Binder design against the ABM domain-containing protein of Candidatus Heimdallarchaeota archaeon LC_3

The target is an ABM domain-containing protein from Candidatus Heimdallarchaeota archaeon LC_3, possibly one domain of it: MVHITISYSVEDYDKWNSTFNFHSETRKKAGCLSATVYVNPDDRNSLNILFEWDSKENFNKFLSNPELKEGMAKSGLTSQPTIKFWDLHKE
The binder is a 92-residue minibinder, and this was the first working design: SERRKYLEAVTEKFLKRLLRKAVKIGDIDKGVDFLIREVRRRAGVKSKKKVSKSDRKIIKNILKNFKEKGDSDESQLKININLLIYLVIDRQ

Predicted structure:
Amino acid sequence: MVHITISYSVEDYDKWNSTFNFHSETRKKAGCLSATVYVNPDDRNSLNILFEWDSKENFNKFLSNPELKEGMAKSGLTSQPTIKFWDLHKE
Amino acid sequence: SERRKYLEAVTEKFLKRLLRKAVKIGDIDKGVDFLIREVRRRAGVKSKKKVSKSDRKIIKNILKNFKEKGDSDESQLKININLLIYLVIDRQ
């Protein structure tokens, strides 16, 4: 299991949120175990998403999935996403 | 659909090759112009509409990241490639 944060900004939170939720089952089938969305309290279009994935390999495979490309086209990103990998402290 | 067809023509392998060529140009702004032109050409996009100043800044950061990291940050490269396609083709 790997812990991942992805941070980026979007044009419209509500549009992004609808698309993100629409693809929830696709992520789950690909190996996503959980997703927790945080927003900047001063700008809710600035997002930090904490993911748990079953493996880094499956995460990378999902990033090449054509459904993600379609989802990104509908999500309205306005910045380069930053991806970071983490270990759970009490692990 | 029409969108899915050109997204499959503009593959990850193709984008990696373009990024390598863009780095070799040296000048970052000329590299960005090259990326926009060649992605549009591959996708069959005929629009000559200028990419916005803010979107160009994002594309510039994508190119800088690739210049620094190359293929070594696999996840970041994959998501940057997806974003480049979006900015150049979908968000005109």
């Amino acid at each position: 299991m790997v812990h991942i944060t992805i941070s980026y900004s979007v044009e419209d939170y509500d549009k992004w949120n609808s698309t993100f939720n629409f693809h929830s089952e696709t992520r789950k089938k690909a190996g996503c175990l959980s997703a927790t969305v945080y927003v900047n309290p001063d700008d809710r279009n600035s997002l930090n998403i904490l993911f748990e994935w079953d493996s880094k390999e499956n995460f990378n495979k999902f990033l090449s999935n054509p459904e993600l490309k379609e989802g990104m086209a509908k999500s309205g990103l306005t910045s380069q996403p930053t991806i970071k990998f983490w270990d759970l402290h009490k692990e | 659909s029409e969108r899915r067809k050109y997204l499959e023509a503009v593959t990850e392998k193709f984008l990696k090759r373009l990024l390598r060529k863009a780095v070799k140009i040296g000048d970052i702004d000329k590299g960005v112009d090259f990326l926009i032109r060649e992605v549009r050409r591959r996708a069959g996009v005929k629009s000559k509409k200028k990419v916005s100043k803010s979107d160009r800044k994002i594309i510039k950061n994508i190119l800088k990241n690739f210049k620094e990291k190359g293929d070594s940050d696999e996840s970041q490269l994959k998501i940057n490639i997806n974003l480049l396609i979006y900015l150049v083709i979908d968000r005109q």
All structures and all changes in binding here were computed, not measured at the bench.

The first candidate carried two edits, Leu83→Lys and Tyr86→Val, both on the binder's fifth helix. The way I see it, the pair was a heavy predicted loss for binding. Before the edits, Leu83 packed against the target's Leu77 and Gln80, and Tyr86 sat on the target's Ala73. The model could not place the variant reliably, so there are no new contacts to compare. Perhaps a charged lysine suited that spot poorly, but the two edits can't be separated. The working design stayed as it was.

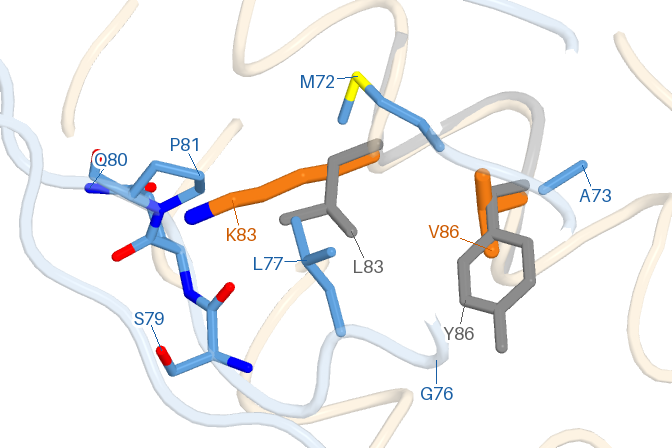
Leu83→Lys and Tyr86→Val laid onto the earlier design's pose, old side chains gray, new ones orange, and target residues, including Met72, Ala73, Leu77 and Gln80, blue. Here and below, any dashes link polar atoms that lie close in one sampled model; a bond that most other predictions lack is treated as absent in the text.

The next candidate moved to helix 4 of the binder, with Ile58→Thr and Asn61→Arg. With these edits, predicted binding weakened. Ile58 had packed on the target's Thr78 and Ser79, whereas Thr58 only grazed Gln80. Residue 61 made slight contact with Gln80 either way. The backbone hydrogen bond from the binder's Ile62 to Gln80 vanished, while the binder's Asn80 gained one to that same glutamine. Threonine is smaller and more polar than isoleucine, which may be why the packing thinned. Neither edit was kept.

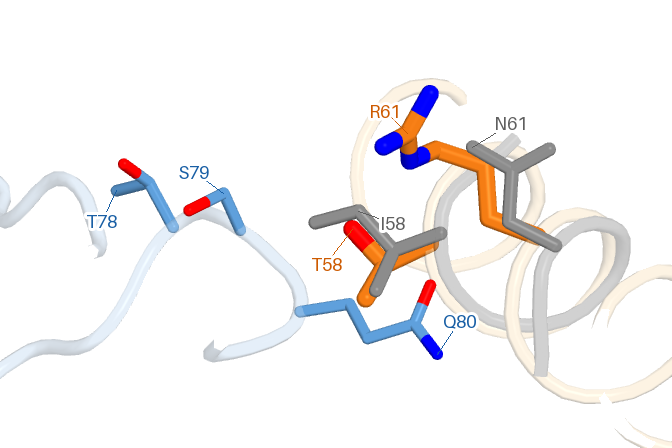
Ile58→Thr and Asn61→Arg beside the target's Thr78, Ser79 and Gln80.

Then came Ile79→Leu with Tyr86→Leu, back on helix 5. After these edits, the binder was predicted to hold on to the target far more tightly than the working design did. Ile79 had touched the target's Met72, Pro81 and Ile83; Leu79 kept the last two. Leu86 stayed on Ala73 and added Met72, a greasy partner for a greasy side chain, which may have helped. Yet Lys78 lost its hydrogen bond to Ser64, and Asn82 its packing on Lys69, so the contacts alone don't explain so large a gain. Both edits were carried forward together, with the credit unassigned.

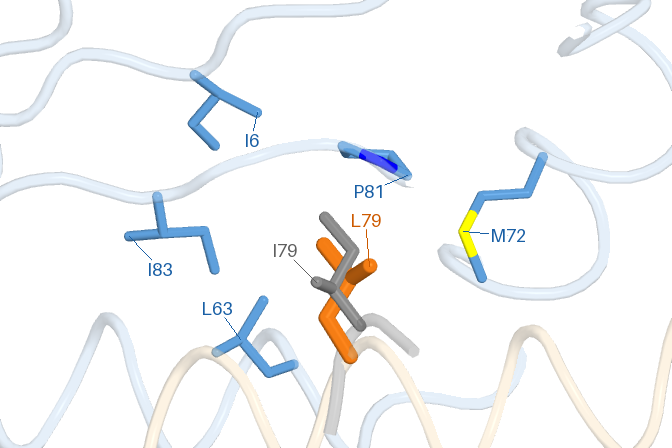
Ile79→Leu near the target's Leu63, Met72, Pro81 and Ile83.

A single edit followed, Lys78→Leu. The way I see it, this was a predicted non-event for binding. Lysine and leucine both packed on the target's Asn60 and Leu63, so the unchanged contacts fit the unchanged result. Lysine stayed in the working design.

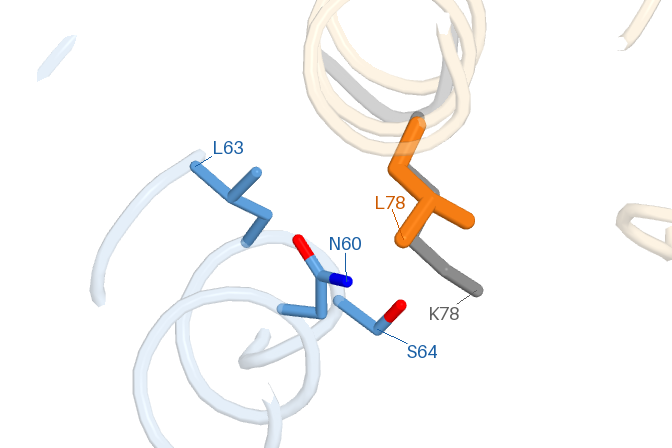
Lys78→Leu with the target's Asn60, Leu63 and Ser64.

The next candidate joined Ile62→His on helix 4 to Asn82→Gln on helix 5. With this pair, predicted binding weakened. His62 kept the backbone hydrogen bond to the target's Gln80 but lost isoleucine's packing there. The side chain of Asn82 had hydrogen-bonded to the backbone of Leu63; Gln82 merely brushed Leu63, Lys69 and Met72. Leu86 picked up packing on Lys69. Glutamine is longer than asparagine, and that extra length may have cost the bond. The working design was unchanged.

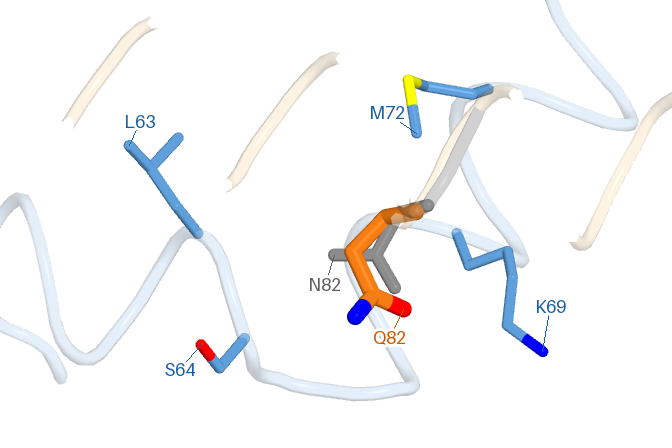
Asn82→Gln with the target's Leu63, Ser64, Lys69 and Met72.

Next were Leu79→Met and Asn80→Phe, neighbors on helix 5. After these edits, the binder was predicted to hold on to the target more loosely than the working design did. That is awkward to explain. Met79 kept Pro81 and Ile83 and added Met72, and Phe80 still packed on the target's Gln80. Elsewhere the binder even gained hydrogen bonds, from Asn65 to Gln80, Lys78 to Ser64 and Asn82 to Lys69. The contacts don't account for the loss. Both edits were dropped.

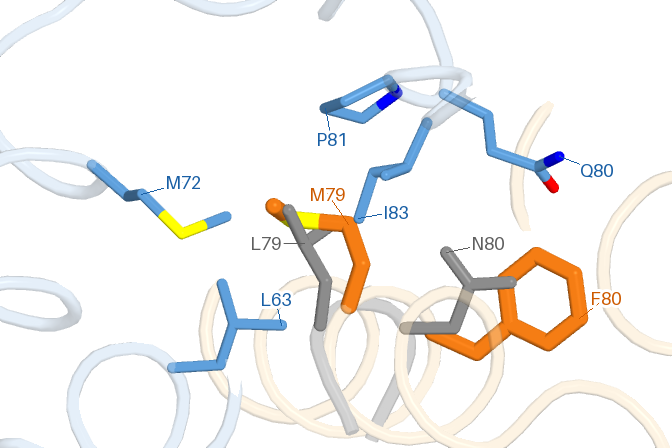
Leu79→Met and Asn80→Phe near the target's Met72, Gln80, Pro81 and Ile83.

The following candidate had Asn61→Gln on helix 4 and Ile81→Arg on helix 5. The way I see it, the pair was a predicted gain for binding. Asn61 had only skimmed the target's Gln80; Gln61 packed on Ser79, and its side chain hydrogen-bonded to the backbone of Gln80. Glutamine's extra length probably helps it reach. Residue 81 had no lasting contact before or after. Leu7 now packed on Pro66, and Asn82 gained packing on Lys69 and a side-chain hydrogen bond to the backbone of the target's Asn65, while Ile62 lost its backbone bond to Gln80. Both edits joined the working design, though nothing tested them apart.

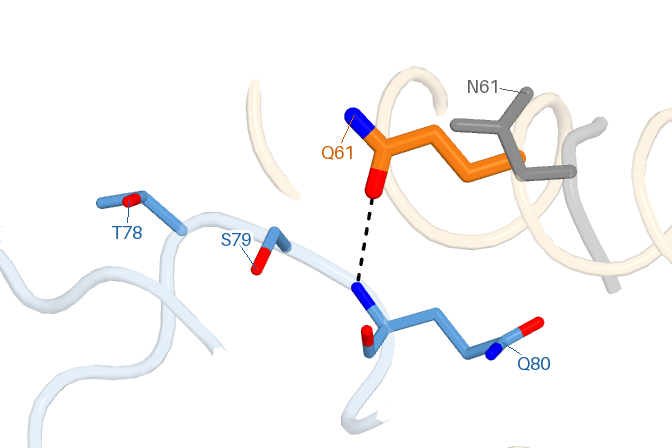
Asn61→Gln with the target's Thr78, Ser79 and Gln80.

Ile58→His came alone. With this edit, predicted binding weakened severely. Ile58 had by now packed on the target's Leu77, Thr78, Ser79 and Gln80; His58 kept only Thr78 and Ser79. Gln61 lost both its packing on Ser79 and its bond to Gln80, and Asn80 stopped packing on Gln80. Histidine is more polar than isoleucine, a likely handicap beside Leu77. Isoleucine stayed.

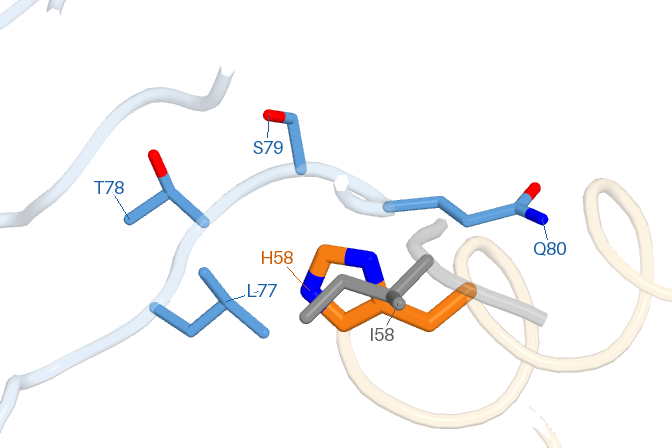
Ile58→His beside the target's Leu77, Thr78, Ser79 and Gln80.

Helix 5 was edited again, with Leu79→Thr and Arg91→Asn. After these edits, the binder was predicted to hold on to the target far more loosely than the working design did. Leu79 had packed on the target's Leu63, Pro81 and Ile83, while Arg91 had only slight contact with Ala73. No reliable pose came back for the variant. Threonine's smaller, more polar side chain is a plausible culprit, but the edits came together. Neither was adopted.

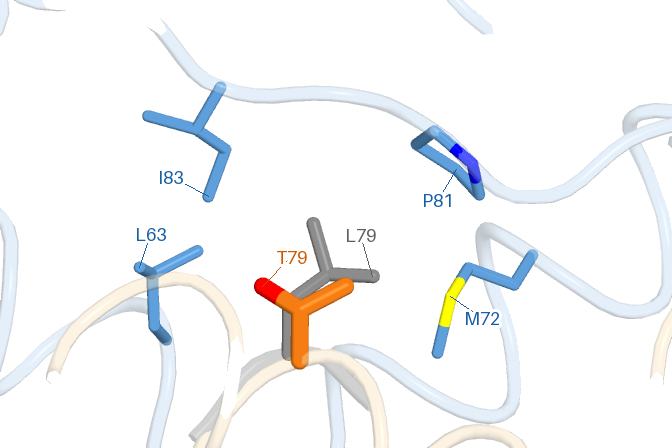
Leu79→Thr laid onto the earlier design's pose, with the target's Leu63, Met72, Pro81 and Ile83.

Attention then turned to helix 1 and a lone edit, Arg3→Tyr. The way I see it, this was a predicted gain for binding. Arg3 had no lasting contact with the target, whereas Tyr3 packed on Pro66 and Lys69. Arg4 also came onto Pro66, Ser75 onto Ile83 and Asn82 onto Met72, though Asn82 and Ile85 gave up packing on Lys69. Tyrosine's broad aromatic ring probably suits the proline. The edit entered the working design.

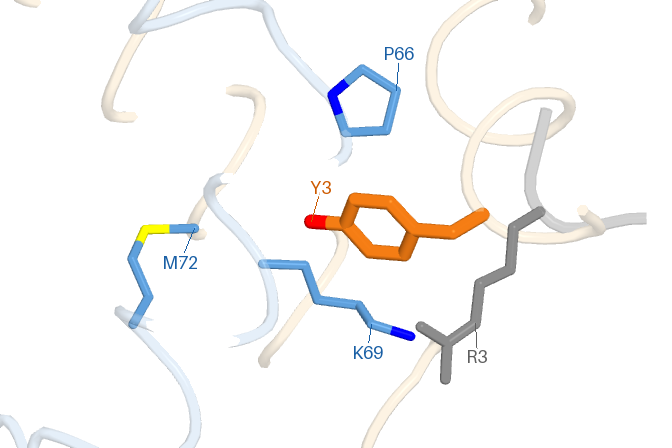
Arg3→Tyr with the target's Pro66, Lys69 and Met72.

Next door, Arg4→Trp was combined with Ile62→Thr. With these edits, predicted binding weakened. Trp4 still packed on the target's Pro66, and Thr62 on Gln80. Tyr3 gained a side-chain hydrogen bond to the backbone of Ser64, and Ile58 and Leu83 gained packing on Gln80. Against that, Leu7 left Pro66, Asn80 stopped packing on Gln80, and Asn82 lost its bond to the backbone of Asn65. Those losses may outweigh the gains. The working design stood.

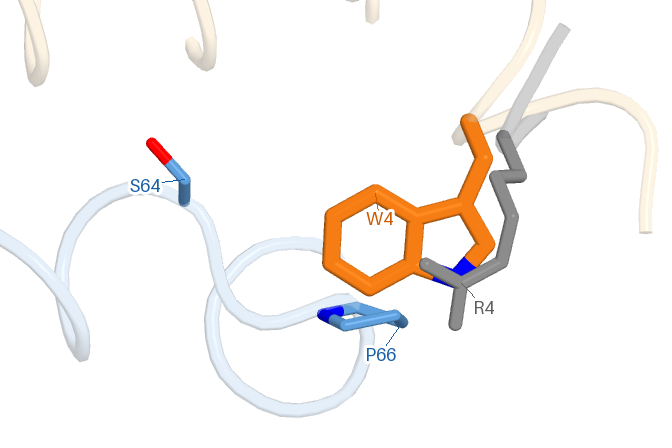
Arg4→Trp with the target's Ser64 and Pro66.

Leu79→Phe was tried by itself. After this edit, the binder was predicted to hold on to the target more loosely than the working design did. Phe79 touched more of the target, adding Leu68 and Met72 to Leu63, Pro81 and Ile83, and Ile58 gained Gln80. But Arg4 lost Pro66, and Asn80 lost both its hydrogen bond and its packing on Gln80. Phenylalanine's bulk may have disturbed its surroundings. Leucine was retained.

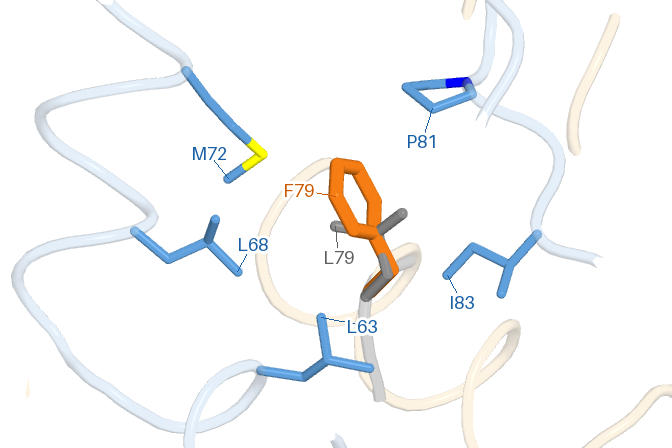
Leu79→Phe among the target's Leu63, Leu68, Met72, Pro81 and Ile83.

Lys78→His was another single edit. The way I see it, it was a predicted loss for binding. Lys78 had packed on the target's Asn60; His78 packed there and on Leu63. Ile58 gained Gln80, Ser75 gained Phe59, and Arg91 gained a side-chain hydrogen bond to the backbone of Ala73. Only the bond from Asn80 to Gln80 was lost, so the contacts don't really explain the result. The lysine remained.

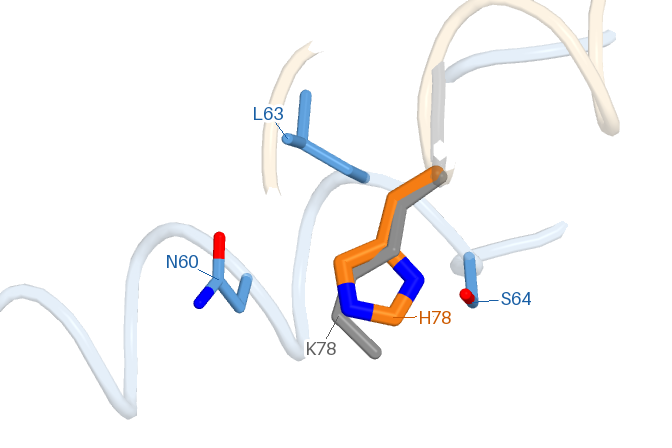
Lys78→His with the target's Asn60, Leu63 and Ser64.

Then Ile62→Leu was paired with Arg91→Tyr. With this pair, predicted binding weakened greatly. Leu62 still packed on the target's Gln80, and Tyr91 lost the slight contact Arg91 had with Ala73. Leu79 gained Met72 and Leu83 gained Gln80, while Arg4 left Pro66, Gln61 left Ser79 and Asn80 stopped packing on Gln80. Those shifts look too modest for so large a drop. Neither edit was taken up.

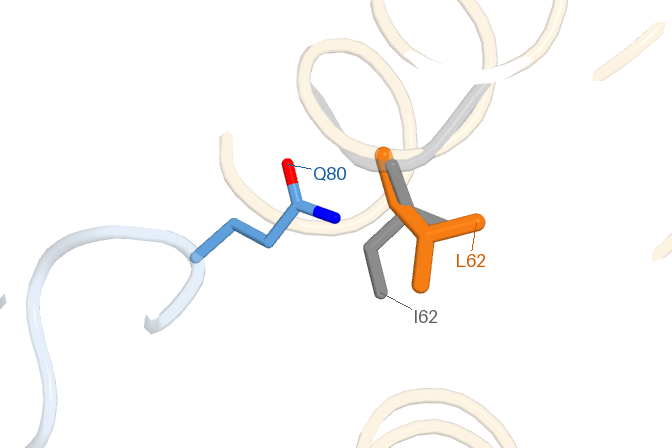
Ile62→Leu beside the target's Gln80.

Leu86→Arg stood alone. After this edit, the binder was predicted to hold on to the target more loosely than the working design did. Arg86 packed on Met72 and Ala73, just as leucine had. Asn65 gained packing on the target's Gln80 and Asn82 on Leu68, while Ile58 lost Leu77. A positive charge beside greasy Met72 is a reasonable suspect. Leucine kept its place.

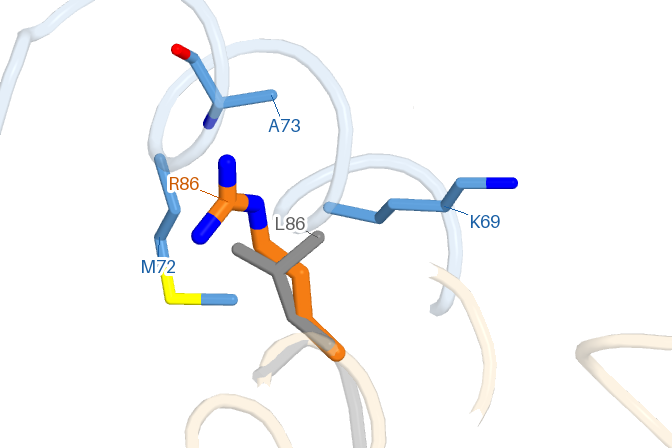
Leu86→Arg with the target's Lys69, Met72 and Ala73.

Another candidate combined Asn82→Met with Leu86→Asn. The way I see it, this was a predicted loss for binding. Asn82 had hydrogen-bonded through its side chain to the backbones of Leu63 and Asn65 and packed on Met72. Met82 packed on Ser64, Asn65, Lys69 and Met72, but its side chain could not replace those bonds, a likely cost. Asn86 swapped Met72 and Ala73 for packing on Lys69 and a side-chain hydrogen bond to its backbone. Leu79 gained Met72, while Arg4, Ile58 and Ser75 lost Pro66, Leu77 and Ile83 respectively. The edits were set aside.

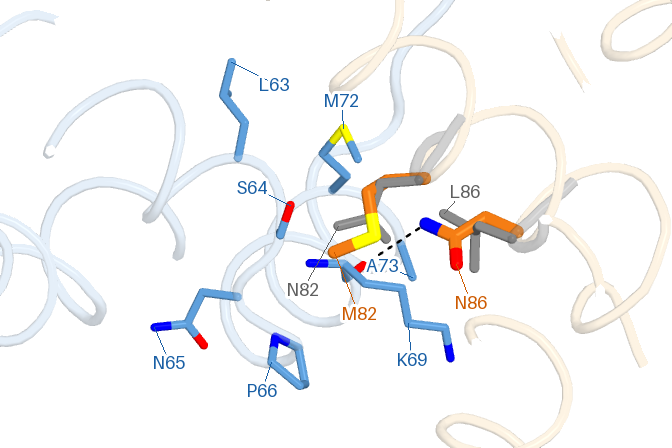
Asn82→Met and Leu86→Asn near the target's Leu63, Asn65, Lys69, Met72 and Ala73.

The best design overall was therefore the one reached with Arg3→Tyr, which also carries Asn61→Gln, Ile79→Leu, Ile81→Arg and Tyr86→Leu. It was predicted to bind far better than the starting design: SEYRKYLEAVTEKFLKRLLRKAVKIGDIDKGVDFLIREVRRRAGVKSKKKVSKSDRKIIKQILKNFKEKGDSDESQLKLNRNLLILLVIDRQ

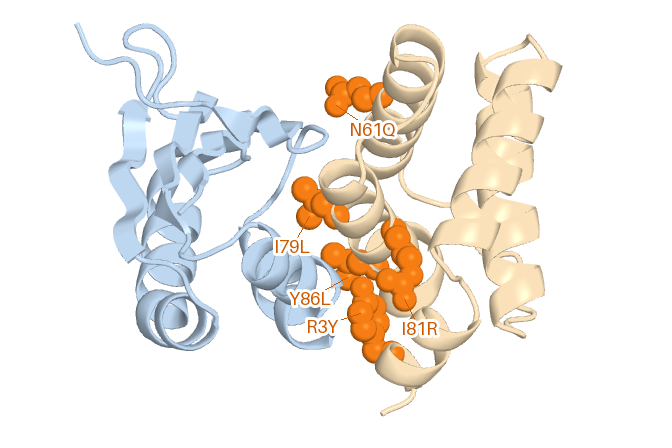
The whole complex, target pale blue and binder pale orange, with the side chains that differ from the start as orange spheres.

So what does this target seem to want? The predictions favor greasy, well-sized side chains on helices 4 and 5. Position 58 favors isoleucine against Leu77, Thr78 and Ser79; histidine alone was costly. Position 79 favors leucine against Leu63, Pro81 and Ile83: phenylalanine alone did worse, as did methionine and threonine in pairs. Position 86 favors leucine on Met72 and Ala73, and arginine alone did worse. Isoleucine at 62 and leucine at 83 also look worth keeping, though their replacements were only tried in company.

Polar side chains matter where the target offers its backbone. Asparagine at 82 bonds to Leu63 and Asn65, and both replacements did worse, though each had a partner. Glutamine at 61 reaches Gln80. Gln76, never edited, bonds to the backbones of Pro81 and Ile83, so it seems wise to leave it. On helix 1, tyrosine at 3 is favored on Pro66 and Lys69. Position 78 accepts lysine or leucine about equally, but not histidine.

What the predictions advise against is putting charge or extra polarity into the greasy contacts, or counting contacts as proof: several candidates touched more of the target and were still expected to bind less well. Whether any of these designs binds in reality remains unknown.